Student: I'm looking at a 70-residue minibinder designed against a DUF5335 family protein from Pseudonocardia. Which surface of the target does it cover?
Target: MSESGAKSAHDDWRRTLDQLTAEHLGDKVTIELVDPTLGHQHEAEQKPFAYANYDHKDDVVIVAVGQDSPDEPILRHMVWHPKEINVADDPSLPPAFRVVEPDGTTTLVTFFHQTVPA
Starting binder: RLYDNPEVLAAALRFIWRNLPPGVRTALVRKDADGELGILVVHYKNGSSDEIDLTQYTPEEVLARIEAAQ

Predicted starting complex, target first:
Amino acid sequence: MSESGAKSAHDDWRRTLDQLTAEHLGDKVTIELVDPTLGHQHEAEQKPFAYANYDHKDDVVIVAVGQDSPDEPILRHMVWHPKEINVADDPSLPPAFRVVEPDGTTTLVTFFHQTVPA
Amino acid sequence: RLYDNPEVLAAALRFIWRNLPPGVRTALVRKDADGELGILVVHYKNGSSDEIDLTQYTPEEVLARIEAAQ
């Protein structure tokens, strides 16, 4: 995976998160924040996944989850001015991505996949 | 009181969420002591947090409080 210039990376981020949202409709998600100062905060644990997106206008990654349904999100986690977005690419591991802030603070999003019959 | 009608609460929340400033890391809504959704919990990048009773403040007052806290 090559690292292109900043403008190219932002287009890649939007597409990556749009794909993850489409792939994980119906999944549950866990959101963890890893703070370089004092460690971990759990922000959501196995909650209905609503969406993840990158808003280039505000330069922010948004991860939204619902209470009982993804249709009415009740939590928004925001990562402003992200430095990196990395997607777990090993099929033997749970699907996940992480968003790294310039100071090293990391948001880890893990999906609990559900298979929907055709 | 803005929140006698659930649709008014939903609109107030949408307005607040669209206008959250960059110092906010996470915003979530939870139930108050009466079991009604009405508490906005805000976690700031600086490590502090706030719990705001949505029945006591207009959406603009909520945002002003959030701006002042970061």
């Amino acid at each position: 995976m090559s690292e292109s210039g900043a403008k190219s990376a932002h287009d890649d981020w939007r597409r990556t998160l749009d794909q993850l949202t489409a792939e994980h409709l119906g999944d549950k998600v866990t959101i963890e924040l890893v703070d370089p100062t004092l460690g971990h905060q759990h922000e959501a644990e196995q909650k209905p996944f609503a969406y993840a997106n990158y808003d280039h206008k505000d330069d922010v990654v948004i991860v939204a989850v619902g209470q009982d349904s993804p249709d009415e999100p009740i939590l928004r986690h925001m990562v402003w001015h992200p430095k990196e977005i990395n997607v777990a690419d090993d099929p033997s591991l749970p699907p996940a991505f992480r968003v790294v802030e310039p100071d090293g603070t990391t948001t880890l999003v893990t999906f609990f996949h559900q298979t929907v019959p055709a | 009181r803005l929140y006698d009608n659930p649709e008014v609460l939903a609109a107030a929340l949408r307005f607040i969420w669209r206008n959250l400033p960059p110092g906010v890391r996470t915003a979530l809504v939870r139930k108050d002591a009466d079991g009604e959704l009405g508490i906005l919990v805000v976690h700031y990048k600086n490590g502090s947090s706030d719990e705001i009773d949505l029945t006591q403040y207009t959406p603009e007052e909520v945002l002003a409080r959030i701006e002042a806290a970061q």

Tutor: Mostly a strand face of the target: L33, E43, I74, L75, R76, H77, M78, W80, E101 and T105, with the loop from D68 to P73 beside it. The surface mixes greasy residues with acidic ones. The binder's residues 25, 27 and 29 sit on a strand whose backbone pairs with the target's M78, R76 and I74. Its helix residue W17 packs on R76, and its loop residues L20, P22 and V24 cover M78 and W80. Everything we discuss, both structures and binding outcomes, is computed from modelled complexes, not measured.

Student: The first mutant carries V to K at position 24 and T to W at position 26. What did those residues do?

Tutor: V24, in a loop, packs on M78, and its backbone hydrogen-bonds to W80. T26, on the strand, hydrogen-bonds to E43 and H77 and packs on L75. With both substitutions, predicted binding is greatly reduced. The model can't place this mutant reliably, so its new contacts are unknown. A likely factor is that K brings charge to a greasy spot, while W is far bulkier than T.

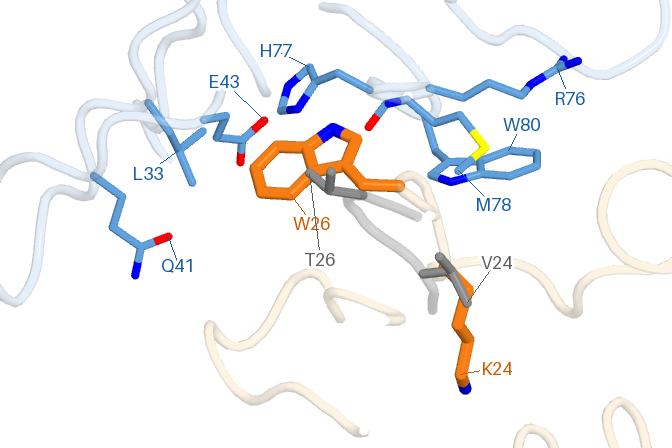
Close-up of T26W and V24K laid onto the earlier pose, with the old side chains gray, the new ones orange and target residues including E43, H77, M78 and W80 blue. Here and below, any dashes link polar atoms that lie close in one sampled model; the text follows the consensus of the predictions, so the two can differ.

Student: Next, R to E at position 25 and A to T at position 27?

Tutor: R25 does a lot: it packs on L33 and H77, pairs through its backbone with M78, and forms a salt bridge with E101. A27 contributes backbone pairing with R76. Predicted binding drops a long way here too, again without a trustworthy pose. E at 25 probably repels E101, since both are acidic; the effect of T27 can't be separated.

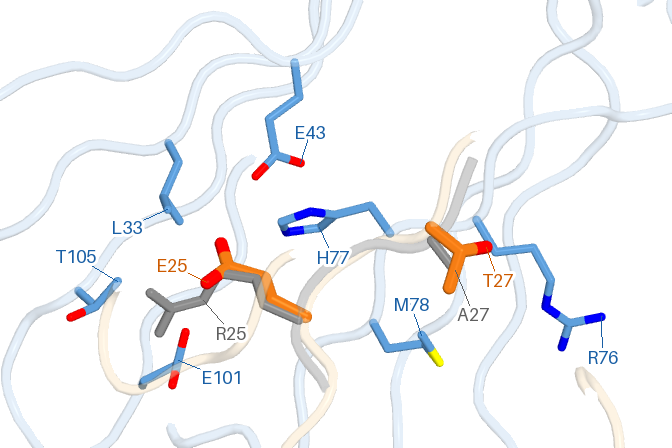
Close-up of R25E and A27T laid onto the earlier pose, with target residues including L33, R76, M78 and E101.

Student: What if position 25 becomes aromatic? This mutant has R to W there, plus P to L at position 22.

Tutor: P22 is the loop residue that packs on W80 and hydrogen-bonds to it through its backbone. The pair leaves predicted binding much reduced, and no dependable contacts can be read. W can't replace the positive charge that R25 offers E101, which may be part of the reason.

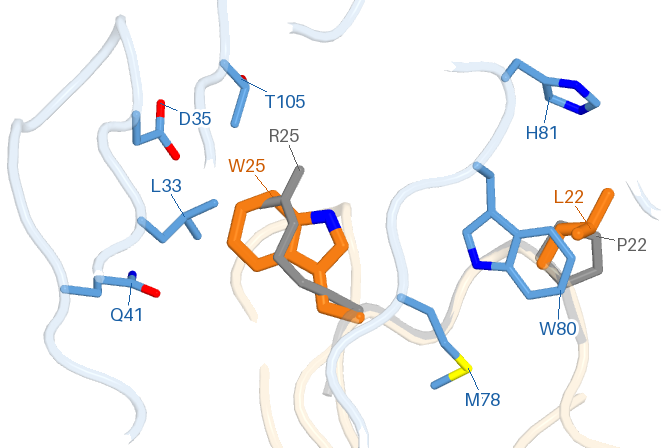
Close-up of R25W and P22L laid onto the earlier pose, with target residues including L33, M78 and W80.

Student: And R to Y at 25, A to L at 27 and L to F at 28, all together?

Tutor: L28 is a strand residue packing on L75; the other two have the roles we've covered. Predicted binding is again strongly reduced, with the new arrangement unresolved. Y also lacks R's charge, but with three substitutions the blame can't be divided.

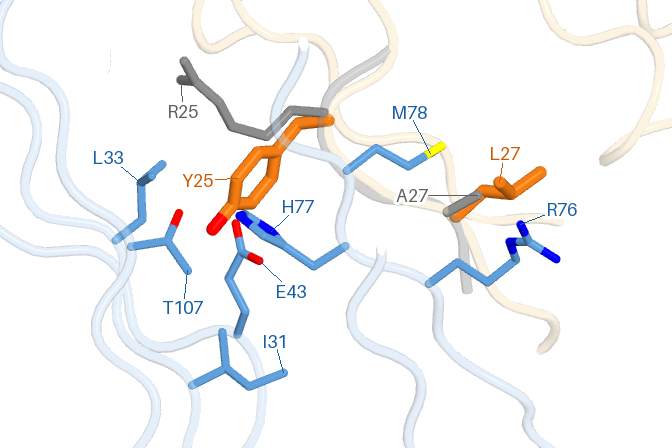
Close-up of R25Y and A27L laid onto the earlier pose, with target residues including L33, E43, R76 and M78.

Student: This one moves around the interface: L to S at position 20, V to L at 29 and L to D at 37.

Tutor: L20 packs on M78 from a loop, V29 pairs with I74 through its backbone, and L37, also in a loop, has no steady contact with the target. The outcome is a large reduction in predicted binding, and the model doesn't settle on an interface. S20 is smaller and more polar than L, so weaker cover over M78 is a plausible contributor.

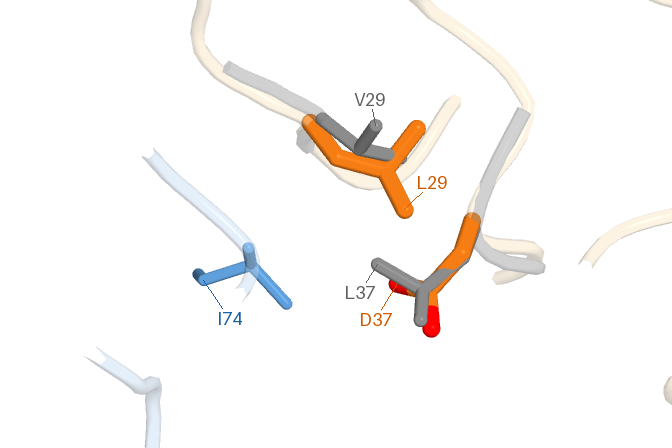
Close-up of V29L and L37D laid onto the earlier pose, with target residue I74.

Student: Would greasy replacements do better? V to W at 24, R to L at 25, L to M at 28.

Tutor: The old residues cover M78 and W80 (V24), L33, H77, M78 and E101 (R25), and L75 (L28). Predicted binding is far lower for this mutant, whose pose is too uncertain to interpret. L25 is greasy but uncharged, so it can't form the salt bridge with E101. That may matter, though the trio doesn't isolate it.

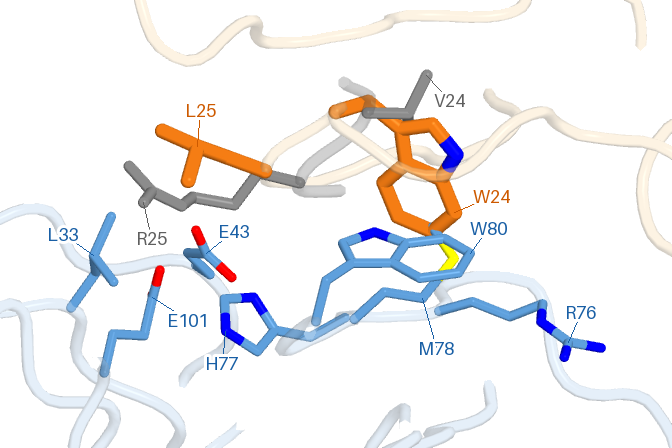
Close-up of R25L and V24W laid onto the earlier pose, with target residues including L33, M78, W80 and E101.

Student: Here is a single substitution, V to S at position 29. If V29 touches I74 mainly through its backbone, does the side chain matter?

Tutor: It seems to, in this setting: predicted binding is greatly reduced. No reliable new contacts are available. S is smaller and more polar than V, but the listed contacts don't fully explain so large an effect.

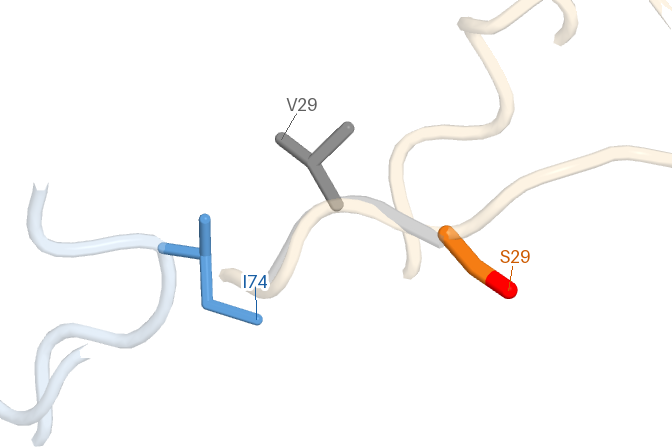
Close-up of V29S laid onto the earlier pose, with target residue I74.

Student: Now P to E at 21, P to A at 22 and R to Y at 25.

Tutor: P21 only grazes W80, P22 packs on it, and R25 holds E101. Predicted binding is reduced, plainly but less drastically than in the earlier mutants. The pose remains unclear. Losing R25's charge is a reasonable suspect, not a proven one.

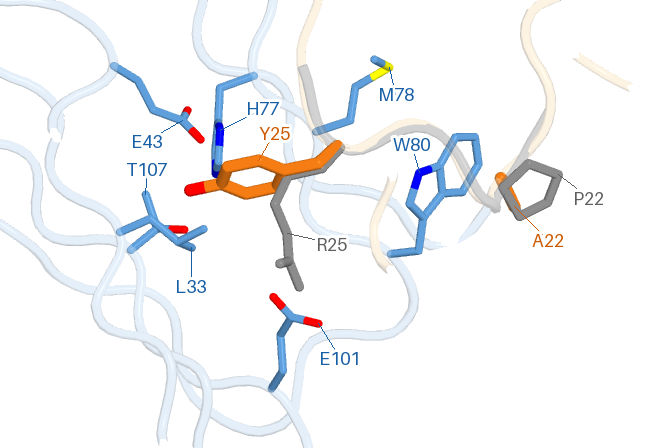
Close-up of R25Y and P22A laid onto the earlier pose, with target residues including L33, M78, W80 and E101.

Student: What about V to Q at 24, alone?

Tutor: That tests the residue packing on M78 directly, and predicted binding is much reduced. The contacts Q24 would make are not resolved. Its polar side chain probably suits the greasy neighborhood less well than V.

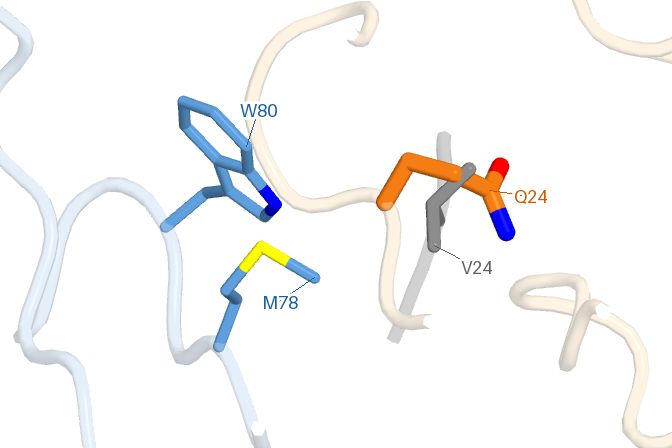
Close-up of V24Q laid onto the earlier pose, with target residues M78 and W80.

Student: And R to D at 25, also alone?

Tutor: Here R25's salt bridge with E101 and its packing on L33 and H77 are at stake, with nothing else changed. Predicted binding falls sharply, and the model offers no firm pose. D is acidic like E101, so repulsion likely replaces attraction.

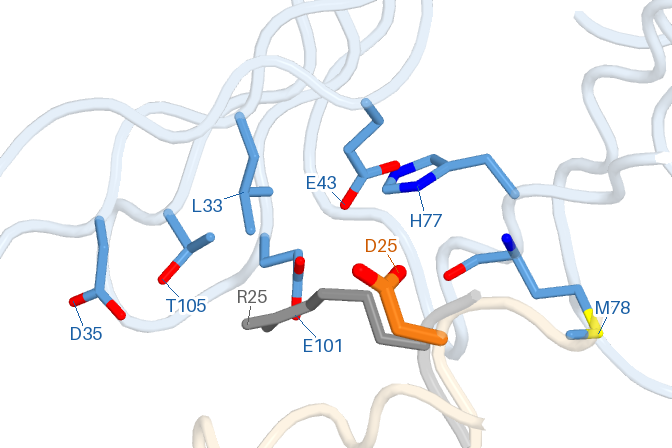
Close-up of R25D laid onto the earlier pose, with target residues including L33, H77, M78 and E101.

Student: T to D at 26 is another single. T26 bonds to E43 and H77, so could D work?

Tutor: Predicted binding is greatly reduced. The new contacts can't be read with confidence, but an acid placed near E43 would probably be repelled.

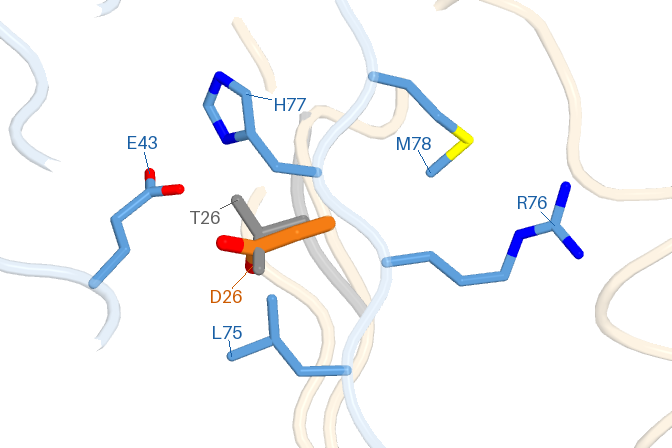
Close-up of T26D laid onto the earlier pose, with target residues including E43, L75 and H77.

Student: Next come P to D at 21, R to Y at 25 and L to N at 28.

Tutor: These alter the light touch on W80, the R25 anchor and the packing on L75. Predicted binding is far lower, with no settled interface. N is more polar than L and so a poorer match for L75, though any of the three could be responsible.

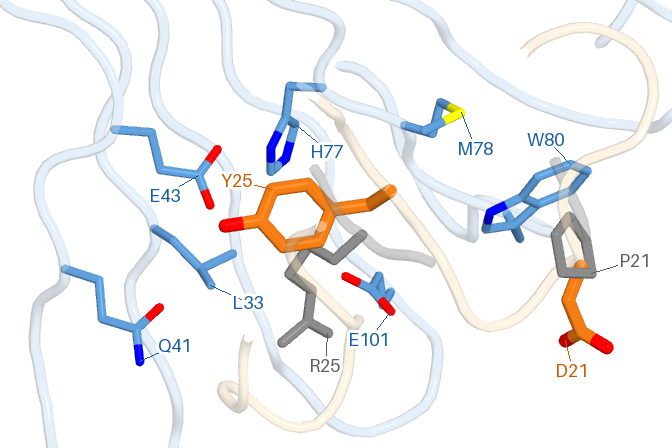
Close-up of R25Y and P21D laid onto the earlier pose, with target residues including L33, M78, W80 and E101.

Student: This mutant combines W to L at 17, T to S at 26 and V to S at 29. W17 packs on R76, T26 reaches E43, H77 and L75, and V29 pairs with I74. What happens?

Tutor: Predicted binding is greatly improved, so this becomes the running best. L17 packs on both I74 and R76. S26 keeps only the bond to E43. S29 keeps its backbone pairing and adds a side-chain hydrogen bond to I74's backbone. Elsewhere, L13 now packs on I74 and L37 on P73. The smaller L17 may let the helix fit better, but the trio doesn't isolate it. S29 alone did badly in the starting design, so its value appears to depend on its surroundings.

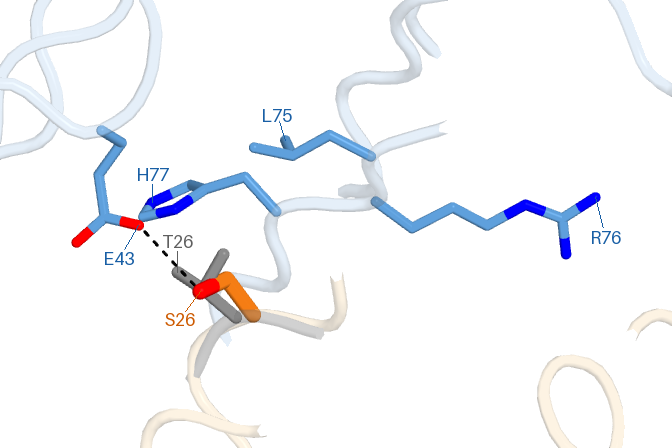
Close-up of T26S, with target residues E43, L75, R76 and H77.

Student: On that new background, L to R at position 28, alone. Doesn't that sacrifice the packing on L75?

Tutor: No. Predicted binding is improved, and the substitution is carried forward. R28 still packs on L75 while adding a salt bridge with E43 and a hydrogen bond to E43's backbone. Opposite charges probably explain the gain.

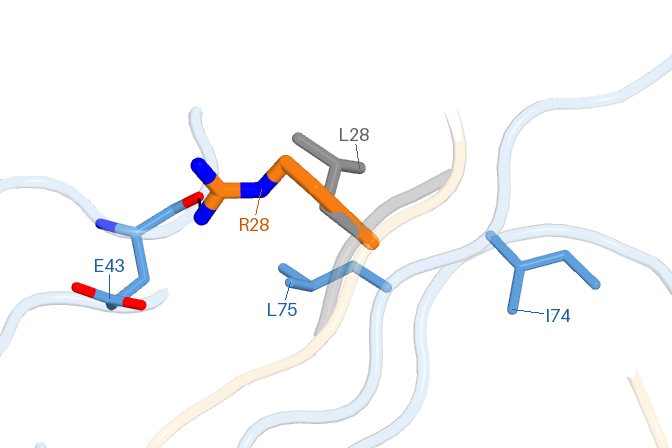
Close-up of L28R, with target residues E43, I74 and L75.

Student: Now the helix: E to A at 7 and R to Y at 14.

Tutor: E7 packs on P70, and R14 packs on D68 and forms a salt bridge with it. Predicted binding is much reduced, so the running best stands. A7 has no steady contact, and Y14 only brushes I74 and R76. Y is uncharged, so the lost attraction to D68 likely hurts, though E7 changed too.

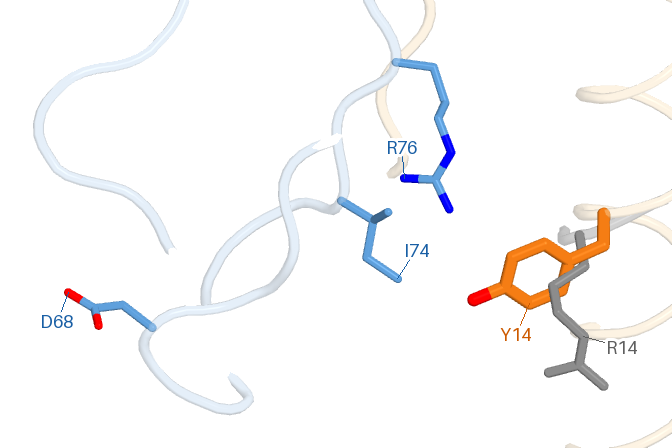
Close-up of R14Y, with target residues D68, I74 and R76.

Student: How about A to E at 10, L to Y at 17 and R to G at 28?

Tutor: A10 packs on P70, L17 on I74 and R76, and R28 holds E43 and L75. Predicted binding is strongly reduced. E10 has no steady contact, Y17 keeps only R76, and G28 merely skims I74 and L75. R30 gains packing on P73, but R14, S26 and S29 lose polar links to D68, E43 and I74. G has no side chain to replace R28's, a likely part of the loss.

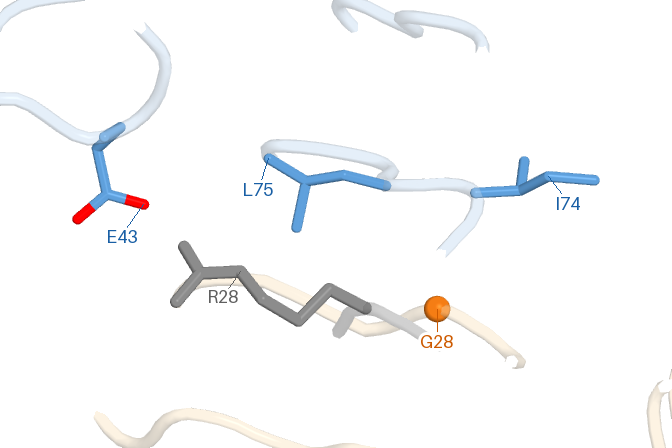
Close-up of R28G, with target residues E43, I74 and L75.

Student: And P to S at 22 with S to T at 29? In the running best, P22 packs on W80, and S29 hydrogen-bonds to I74 through backbone and side chain.

Tutor: Predicted binding is improved, and this mutant takes over as the running best. S22 packs on W80 and also bonds to it through its backbone. T29 keeps both kinds of bond to I74 and now packs on it as well, plausibly because T is larger than S. The two gains can't be separated.

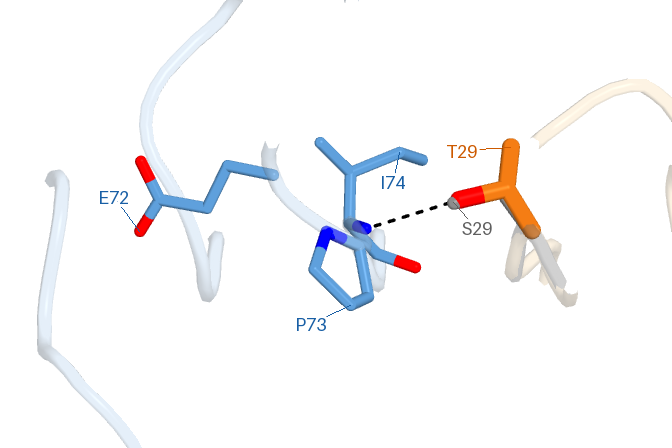
Close-up of S29T, with target residues E72, P73 and I74.

Student: So which design is the overall best?

Tutor: That last mutant, with predicted binding greatly improved over the start. It carries L17, S22, S26, R28 and T29.
Final binder: RLYDNPEVLAAALRFILRNLPSGVRSARTRKDADGELGILVVHYKNGSSDEIDLTQYTPEEVLARIEAAQ

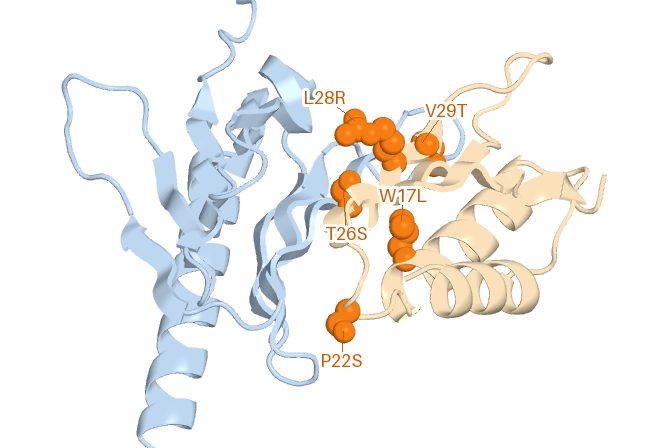
The whole final complex, with the target pale blue, the binder pale orange and the side chains that differ from the start shown as orange spheres.

Student: What does this target want from a binder, then?

Tutor: The predictions favor a positive charge at 25, facing E101: E, D, W, Y and L all accompany reduced binding, although only D was tested alone. They favor R at 28, which pairs with E43 and still covers L75; that gain was isolated. At 24 they favor a modest greasy residue over M78, with Q failing alone and K and W failing in company.

At 29, T looks best, bonding to and packing on I74, but it arrived alongside S22, and S29 gave opposite results in different backgrounds. S22 beside W80 and small S26 near E43 also came only in groups. On the helix, the model uses L17 against I74 and R76, R14 against D68, and P6 and A10 against P70. L20 on M78 and L37 by the D71 to P73 loop complete the cover.

What to avoid, by these predictions, is acid at 25 or 26, near E101 and E43, and polar or charged side chains at 24. Bulk at 26 and 27 also looks risky, though it was only tried in combination.